# Nanobody design against a YdhG-like domain protein

Target, a YdhG-like domain-containing protein from Armatimonadota: MRAEPAKTVDEYISQIQSEESRKALESLRIIIRSEIPEAQEVISYGIPTFKFYGMLVSFAAFKNHCSLFPGHTVAEFEKQLSGYKTSKGTIQFLPEDPLPESLVRAIVRRRSQENRQAYEAKNVKISPVEGNPQ

Starting nanobody, numbered sequentially along the chain: QVQLVETGGGSVQAGDSLTLSCAASERTDNIFSVGWYRQVPGKEREPVAALILIDGDTNYADSVEGRFTISRDNAKNTMYLRMSSLKPEDTAVYYCAAAGGGGSLDTTKYWGQGTQVTVSS

Predicted structure:
């Protein structure tokens, strides 16, 4: 019998059968939430996703590994990720060999800065009328 | 239950192009990745191309990289495989597949029924 698709991150994590994977993802969740408290948790494409001025990061548990999806920033952390299997937008890790907390925080912080900067570039004030306290 | 239907197969000559389509019968909010596989009779199904939906990352088999392109149209619930510079070795039954994002949903794939591609020299 297949479980119904999760609608919340709590449901997604509670449905993971491997205790090690559940712990690994909950640890990621805690780290990301503490780094960017304003980020919103959702399910996007069937997996846990944090949003902060757009897609921040996503993560998932699979049969034989877990993954973090930080997008293009993988390339910026290539040295620190040398012990992990990576692709253009994905970092794979085993639940028993999780990403170091400081690395997760650095990745998330970089993502949040990129998102914030992109938002500000699209919303550059050229001549603010009402919101400028002069 | 998601049903996948491939179209666009057929017979072409070496060097020709062909585009396969894969339509899903209903909206699927729990799909993490989609892809194409192919099978020559008497051999195992092999991966051809994959697309991770959340970030658009693509992967190709070495034998097709640079010649094939996977893409999708979210509005139509349809993905495509554009095949160019076709070779006789590309002759196979092509299957589309969709897979879930793990968790309690195993990475179970939903499969289409397949469409034949035949490339003559």
């Amino acid at each position: 019998m297949r479980a119904e698709p999760a609608k919340t991150v709590d449901e997604y994590i509670s449905q993971i059968q491997s205790e090690e994977s559940r712990k690994a993802l909950e640890s990621l969740r805690i780290i990301i939430r503490s780094e960017i408290p304003e980020a919103q948790e959702v399910i996007s494409y069937g997996i846990p996703t944090f949003k902060f001025y757009g897609m921040l990061v996503s993560f998932a548990a699979f049969k034989n590994h877990c993954s973090l999806f930080p997008g293009h920033t993988v390339a910026e952390f290539e040295k620190q990720l040398s012990g992990y299997k990576t692709s253009k937008g994905t970092i794979q890790f085993l639940p028993e060999d999780p990403l170091p907390e400081s690395l997760v925080r650095a990745i998330v912080r970089r993502r949040s800065q990129e998102n914030r900067q992109a938002y500000e570039a699209k919303n550059v004030k050229i001549s603010p009328v009402e919101g400028n306290p002069q | 239950q998601v049903q996948l239907v491939e179209t666009g197969g057929g017979s072409v000559q070496a060097g020709d192009s062909l585009t396969l389509s894969c339509a899903a019968s209903e909206r699927t909010d729990n799909i993490f990745s989609v892809g194409w596989y192919r099978q020559v009779p008497g051999k195992e199904r092999e991966p051809v191309a994959a697309l991770i939906l959340i970030d658009g990352d693509t992967n190709y088999a070495d034998s097709v990289e640079g010649r094939f392109t996977i893409s999708r149209d979210n509005a139509k619930n349809t993905m495509y495989l554009r095949m160019s510079s076709l070779k006789p070795e590309d002759t196979a039954v092509y299957y589309c597949a969709a897979a879930g994002g793990g968790g309690s949903l195993d990475t179970t794939k939903y499969w289409g029924q397949g469409t034949q591609v035949t490339v003559s020299s």

All structures and all changes in binding described here were computed, not measured.

## CDR1 and the glycine run of CDR3

The first design carried Phe32Lys/Gly100Met and was predicted to bind far worse than the starting nanobody, which served as the reference. Binder Phe32 in CDR1 had rested against target Ile47, Phe62 and Phe69, while Gly100 in CDR3 had no steady contact. The variant could not be placed reliably. A charge in that hydrophobic patch was a plausible cost, although the methionine may also have contributed.

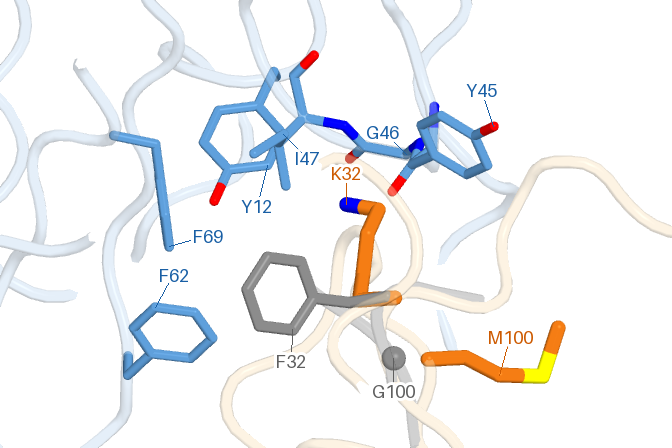
Phe32Lys/Gly100Met laid onto the reference pose near target Ile47, Phe62 and Phe69, with old side chains gray, new ones orange and target residues blue. Each close-up shows one of several predicted models, with close polar atoms joined by dashes; the discussion ignores those that don't recur across predictions.

Gly101Met/Thr107Asp, both in CDR3, left the predicted advantage with the reference. The backbone of binder Gly101 had hydrogen-bonded to target Tyr12, whereas binder Thr107 had no lasting partner. No trustworthy pose emerged. Glycine allows close approaches and unusual backbone angles, so a side chain at 101 may have disturbed the loop.

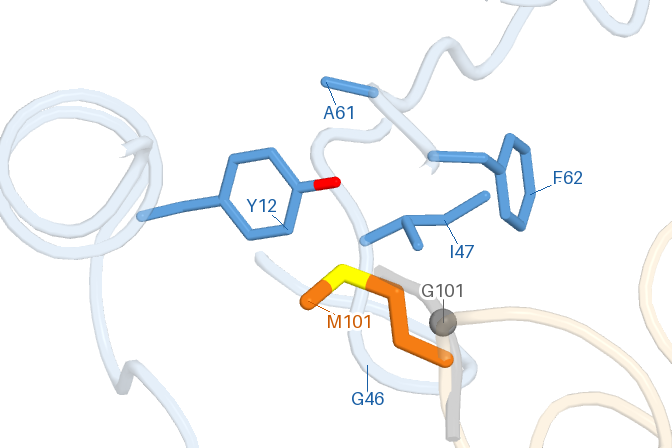
Gly101Met with target Tyr12, Gly46, Ile47 and Phe62.

Ile31Trp/Gly102Arg/Thr107His gave a large loss in predicted affinity. Binder Ile31 had only grazed target Tyr45, binder Gly102 had brushed target Tyr12, Ala61 and Phe62, and binder Thr107 had made no steady contact. All the replacements added bulk, which suggested crowding, but the modelled complex was too uncertain to show where.

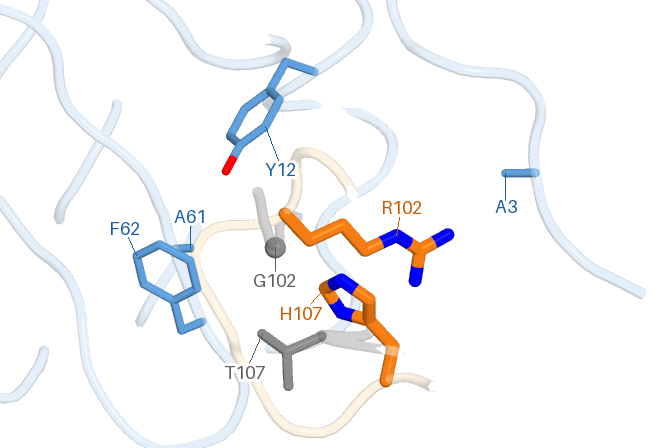
Gly102Arg/Thr107His laid onto the reference pose, with target Ala3, Tyr12, Ala61 and Phe62.

With Gly100Pro/Gly103Leu in CDR3, the nanobody fell far short of the reference in modelled binding. Binder Gly103 had formed a backbone-to-backbone hydrogen bond with target Ala61, while binder Gly100 had no regular partner. The variant found no dependable pose. Proline restricts the backbone and leucine needs room, so either could have reshaped the loop.

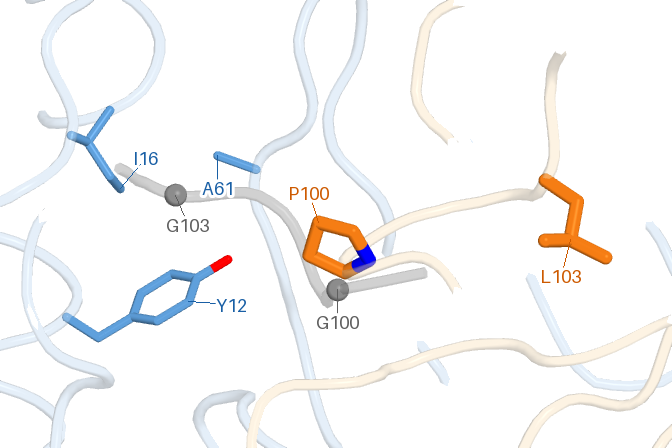
Gly100Pro/Gly103Leu overlaid on the reference pose, with target Tyr12, Ile16 and Ala61.

## CDR2 and the middle of CDR3

Between Ile54Phe/Asp57Ser and the reference, the prediction strongly favored the reference. In CDR2, Ile54 had nestled against target Tyr45, Ile47 and Met55, and Asp57 had hydrogen-bonded to target Ser87 while leaning on Lys88. The new pose was unresolved. The ring may have fitted poorly where a branched chain had sat, or serine may have been too short to keep the aspartate's contacts.

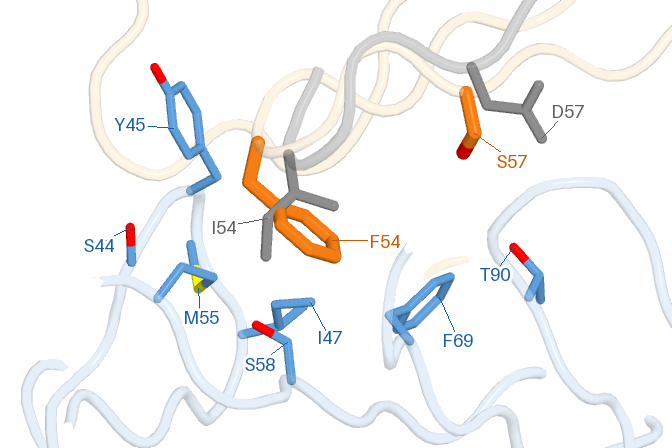
Ile54Phe/Asp57Ser with target Tyr45, Ile47, Met55 and Phe69.

Asn30Arg/Asp57Gly/Gly103Arg lowered the computed affinity. The mutations replaced a CDR1 residue lying against target Pro5, removed the CDR2 side chain beside target Ser87 and Lys88, and enlarged the CDR3 glycine bonded to target Ala61. With every loop altered and no reliable structure, the loss could not be assigned.

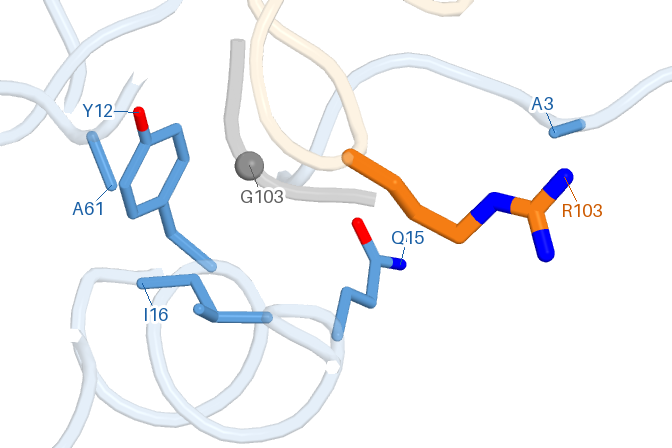
Gly103Arg with target Tyr12, Gln15, Ile16 and Ala61.

The nanobody carrying Asp57Glu/Leu105Thr was predicted to outperform the reference. The pose shifted, and binder Glu57 kept the hydrogen bond to target Ser87 while bonding to the backbone of target Lys88. Binder Leu105 had lain against target Pro5; the threonine instead hydrogen-bonded to target Tyr12 and the Ala61 backbone and touched Phe62. Glutamate's longer reach and threonine's hydroxyl may both have helped. This design became the reference.

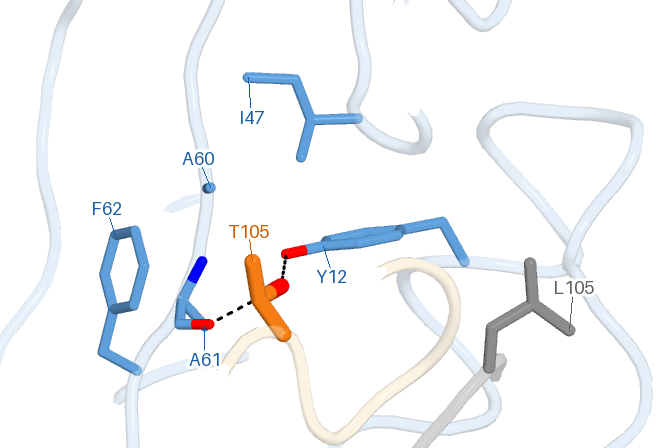
Leu105Thr, with the old binder laid onto the new pose, beside target Tyr12, Ala61 and Phe62.

## The aromatic patch and neighboring loops

Phe32Tyr/Ser104Gly came out behind the reference in predicted binding. Binder Phe32 had contacted target Ile47, Phe62 and Phe69, but in a shifted pose the tyrosine kept only Phe62. Binder position 104, previously unengaged, gained a backbone bond to target Ala61, and CDR2 gained packing against target Ser44, Phe69 and Lys88. Binder Thr105, however, lost its hydrogen bonds and packing. The rearrangement apparently cost more than it returned, though neither mutation could be blamed alone.

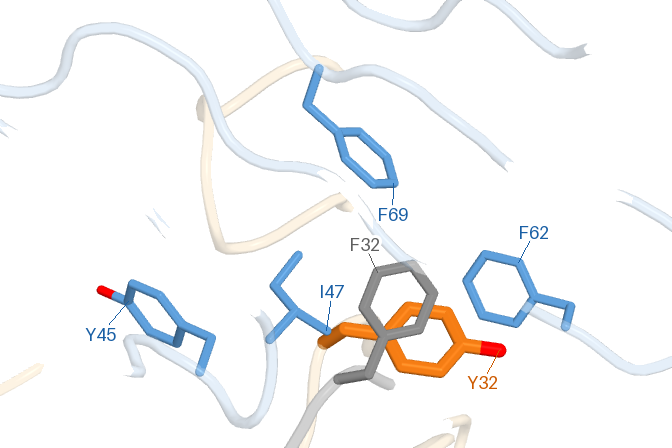
Phe32Tyr with target Tyr45, Ile47, Phe62 and Phe69.

Leu53Gly/Gly102Leu/Gly103Ser brought a steep drop in expected affinity. Binder Leu53 had sat against target Tyr45, and the CDR3 glycines had skimmed the surface around target Tyr12 and Gln15. No convincing complex was obtained. The design removed a hydrophobic contact and added side chains to a flexible turn, and either could have hurt.

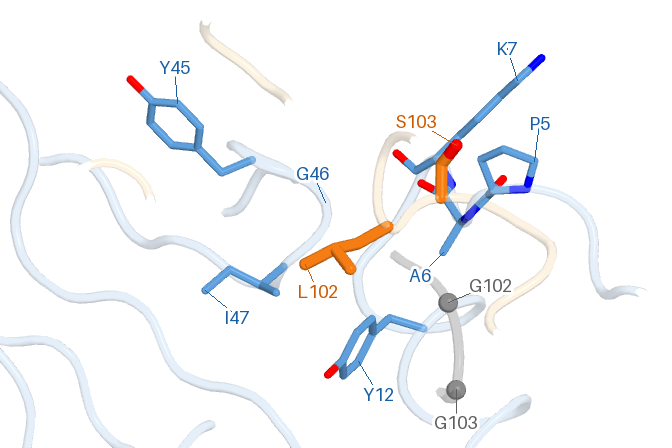
Gly102Leu/Gly103Ser laid onto the reference pose, with target Pro5, Ala6, Tyr12 and Gly46.

Carrying Asp29Lys/Phe32Tyr/Glu57Val, the nanobody surpassed the reference in modelled binding. Binder Val57 traded the glutamate's hydrogen bonds for packing against target Gly71, His72, Lys88 and Gly89, suggesting that this site suited a branched nonpolar chain. Binder Tyr32 held target Ile47, Phe62 and Phe69, as phenylalanine had. Binder Lys29 merely brushed target Tyr45 and Gly46, where aspartate had made no steady contact.

The pose moved as well. Binder Ile52 met target Phe69 and Gly89, and binder Asp55 met target Met55, while binder Ile54 left Phe69 and binder Thr105 lost its hydrogen bonds. The contributions could not be separated, and all three mutations were carried into the new reference.

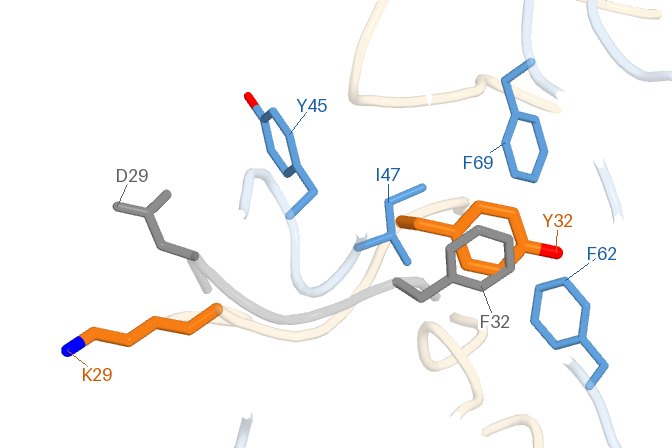
Asp29Lys/Phe32Tyr with target Tyr45, Ile47, Phe62 and Phe69.

Set against that reference, Asp55Ala/Tyr110Asp was at a large predicted disadvantage. Binder Asp55 had touched target Met55 and hydrogen-bonded to the backbone of target Gly71, while binder Tyr110 had only grazed target Arg2. Alanine's side chain cannot hydrogen-bond, which offered one explanation, but the variant's placement was too doubtful to confirm it.

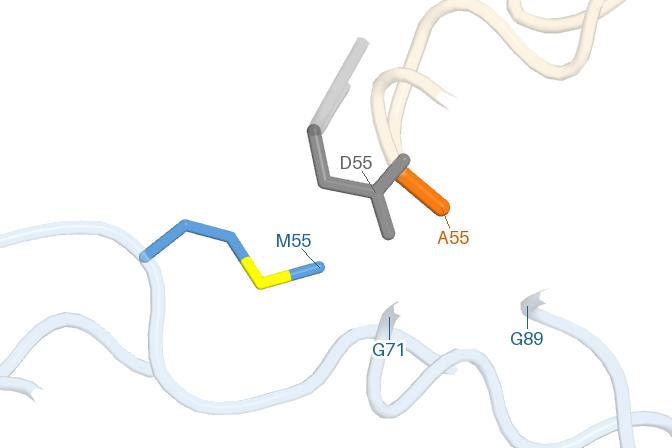
Asp55Ala with target Met55, Gly71 and Gly89.

Tyr32Asn/Asn59Lys/Asp106Ser produced a large loss in computed affinity. The binder gave up the ring that had covered target Ile47, Phe62 and Phe69. Its Asn59 had lain along target Lys88 and bonded to that residue's backbone, and its Asp106 had no stable contact. With no credible pose, lost aromatic packing and repulsion between the lysines were both only possibilities.

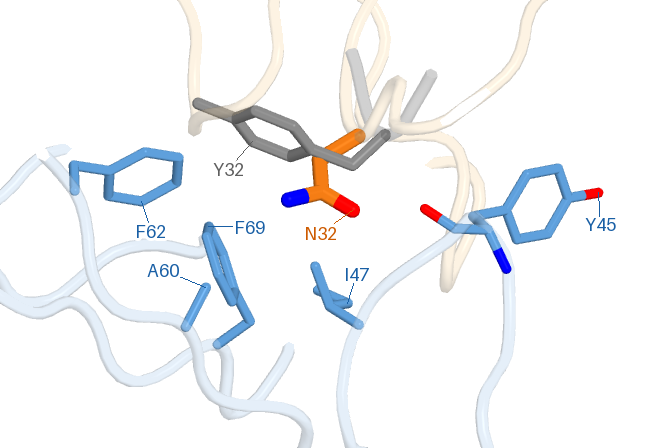
Tyr32Asn overlaid on the reference pose, with target Ile47, Phe62 and Phe69.

## The surfaces around target Lys88 and Gln15

The design with Val57Ile/Ser104Gly was predicted to bind better than the reference. Binder Ile57 kept the valine's partners, target Gly71, His72, Lys88 and Gly89, and its extra carbon may have filled the site more fully. Binder Ser104 had pressed against target Gln15, which the glycine scarcely reached, though it may have eased the turn. Binder Ile52 and Asp55 lost their packing against target Gly89 and Met55, respectively, so the contacts alone did not explain the gain. This design became the reference.

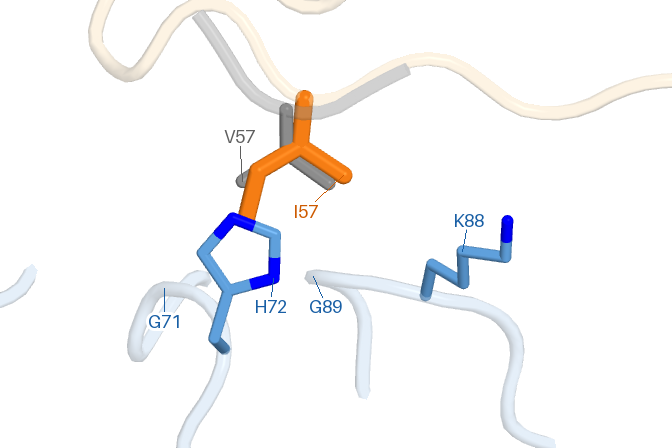
Val57Ile with target Gly71, His72, Lys88 and Gly89.

For Thr105Glu/Asp106Tyr versus the reference, the computed advantage went to the reference. Binder Thr105 had no steady contact by this stage, and the glutamate only skimmed target Gln15, Ile16 and Gln17. Binder position 106 exchanged faint contacts with target Arg2 and Lys63 for a faint one with Ala3. Binder Gly101 lost its backbone bond to target Tyr12, hinting that the mutations had disturbed the adjoining glycine run.

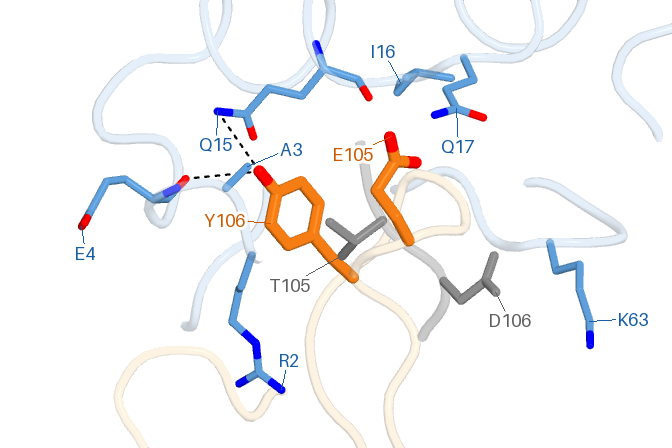
Thr105Glu/Asp106Tyr with target Arg2, Ala3, Gln15, Gln17 and Lys63.

## The CDR3 backbone at target Tyr12 and Ala61

Leu53Phe/Gly101Tyr/Gly104Ser sharply reduced predicted affinity. Binder Leu53 had rested on target Tyr45, binder Gly101 had bonded to target Tyr12, and binder Gly104 had brushed target Gln15. The variant had no well-defined pose. Serine at 104 had been present in earlier references, so the new rings were the likelier cause, though neither was tested alone.

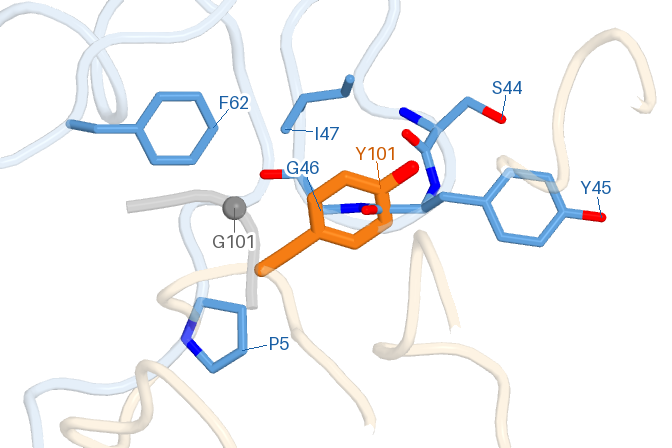
Gly101Tyr laid onto the reference pose, with target Pro5, Tyr45, Gly46 and Ile47.

The nanobody bearing Asn30Trp/Asn59Glu/Gly103Ser greatly underperformed the reference in modelled binding. Binder Trp30 kept the contact with target Pro5 and added Arg2, while binder Glu59 left target Lys88 to bond with Ser87. Binder Ser103 lay against target Gln15 without the glycine's backbone bonds to target Tyr12 and Ala61, and binder Gly101 also lost Tyr12. The new contacts apparently could not make up for the loss of this backbone anchoring.

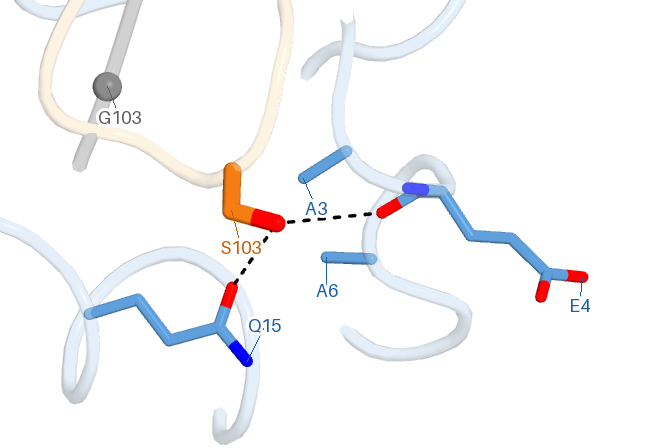
Gly103Ser, with the old binder laid onto the new pose, near target Ala3, Glu4, Ala6 and Gln15.

Gly103Ser/Gly104Ala/Thr105Trp trailed the reference by a wide predicted margin. Of these binder positions, only Gly103 had been firmly engaged, through backbone bonds to target Tyr12 and Ala61. The complex could not be modelled with confidence. Side chains on consecutive glycines, followed by a bulky tryptophan, may have kept the turn from seating.

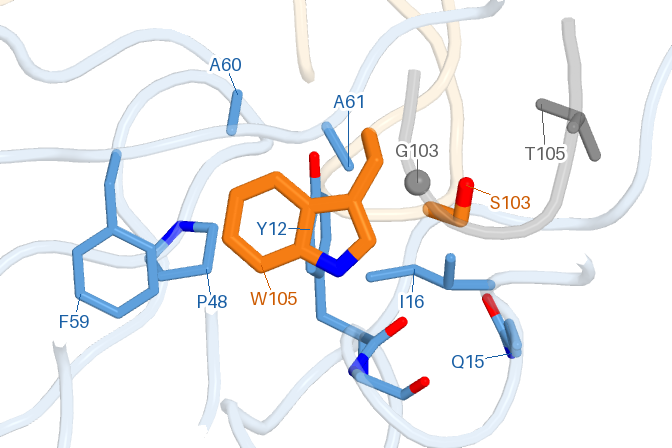
Gly103Ser/Thr105Trp overlaid on the reference pose, with target Tyr12, Gln15, Ile16 and Ala61.

Asp55Ser/Gly100Ala/Gly101Leu showed a large loss in expected affinity. Binder Asp55 had only light contact with target Met55, Gly71 and Gly89, as had binder Gly100 with target Phe62, whereas binder Gly101 had bonded to target Tyr12. No reliable pose was found. As with methionine and tyrosine, there may have been too little room for leucine at 101.

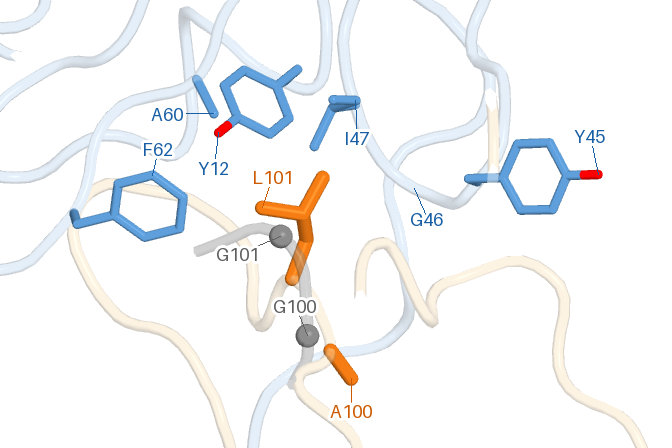
Gly100Ala/Gly101Leu laid onto the reference pose, with target Tyr12, Gly46, Ile47 and Phe62.

## The whole interface

The best design overall carried Asp29Lys/Phe32Tyr/Asp57Ile/Ser104Gly/Leu105Thr. It was predicted to bind far better than the starting nanobody, and its interface was modelled with confidence.

Final sequence: QVQLVETGGGSVQAGDSLTLSCAASERTKNIYSVGWYRQVPGKEREPVAALILIDGITNYADSVEGRFTISRDNAKNTMYLRMSSLKPEDTAVYYCAAAGGGGGTDTTKYWGQGTQVTVSS

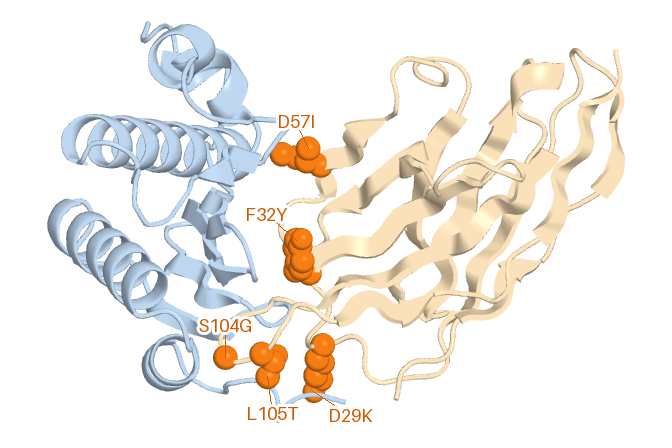
The final complex, with the target pale blue, the binder pale orange and side chains that differ from the start as orange spheres.

The predictions favored an aromatic ring, phenylalanine or tyrosine, at binder position 32 against target Ile47, Phe62 and Phe69. Aliphatic CDR2 residues extended this hydrophobic contact, with Ile52 on target Phe69, Leu53 on target Tyr45, and Ile54 on target Tyr45 and Met55. At binder position 57, the best designs placed a branched nonpolar chain against target Gly71, His72, Lys88 and Gly89. Target Lys88 was also held by a hydrogen bond from binder Asn59 to its backbone and by a salt bridge with framework Glu65. Binder Asn30 and Thr107 added packing against target Pro5 and Phe62, respectively.

In CDR3, the predictions favored glycine from 100 to 103, with the backbone at 101 and 103 bonded to target Tyr12 and at 103 to target Ala61. Every design that put a side chain in this run was predicted to bind worse. Mutations always came in groups, and Phe32Tyr and Ser104Gly each appeared in both a gain and a loss, so these preferences were inferences that depended on context. Within that limit, the predictions argued against filling the glycine run, replacing the ring at 32 with a polar or charged chain, putting rings at 53 or 54, stripping CDR2 side chains, and placing a positive charge beside target Lys88.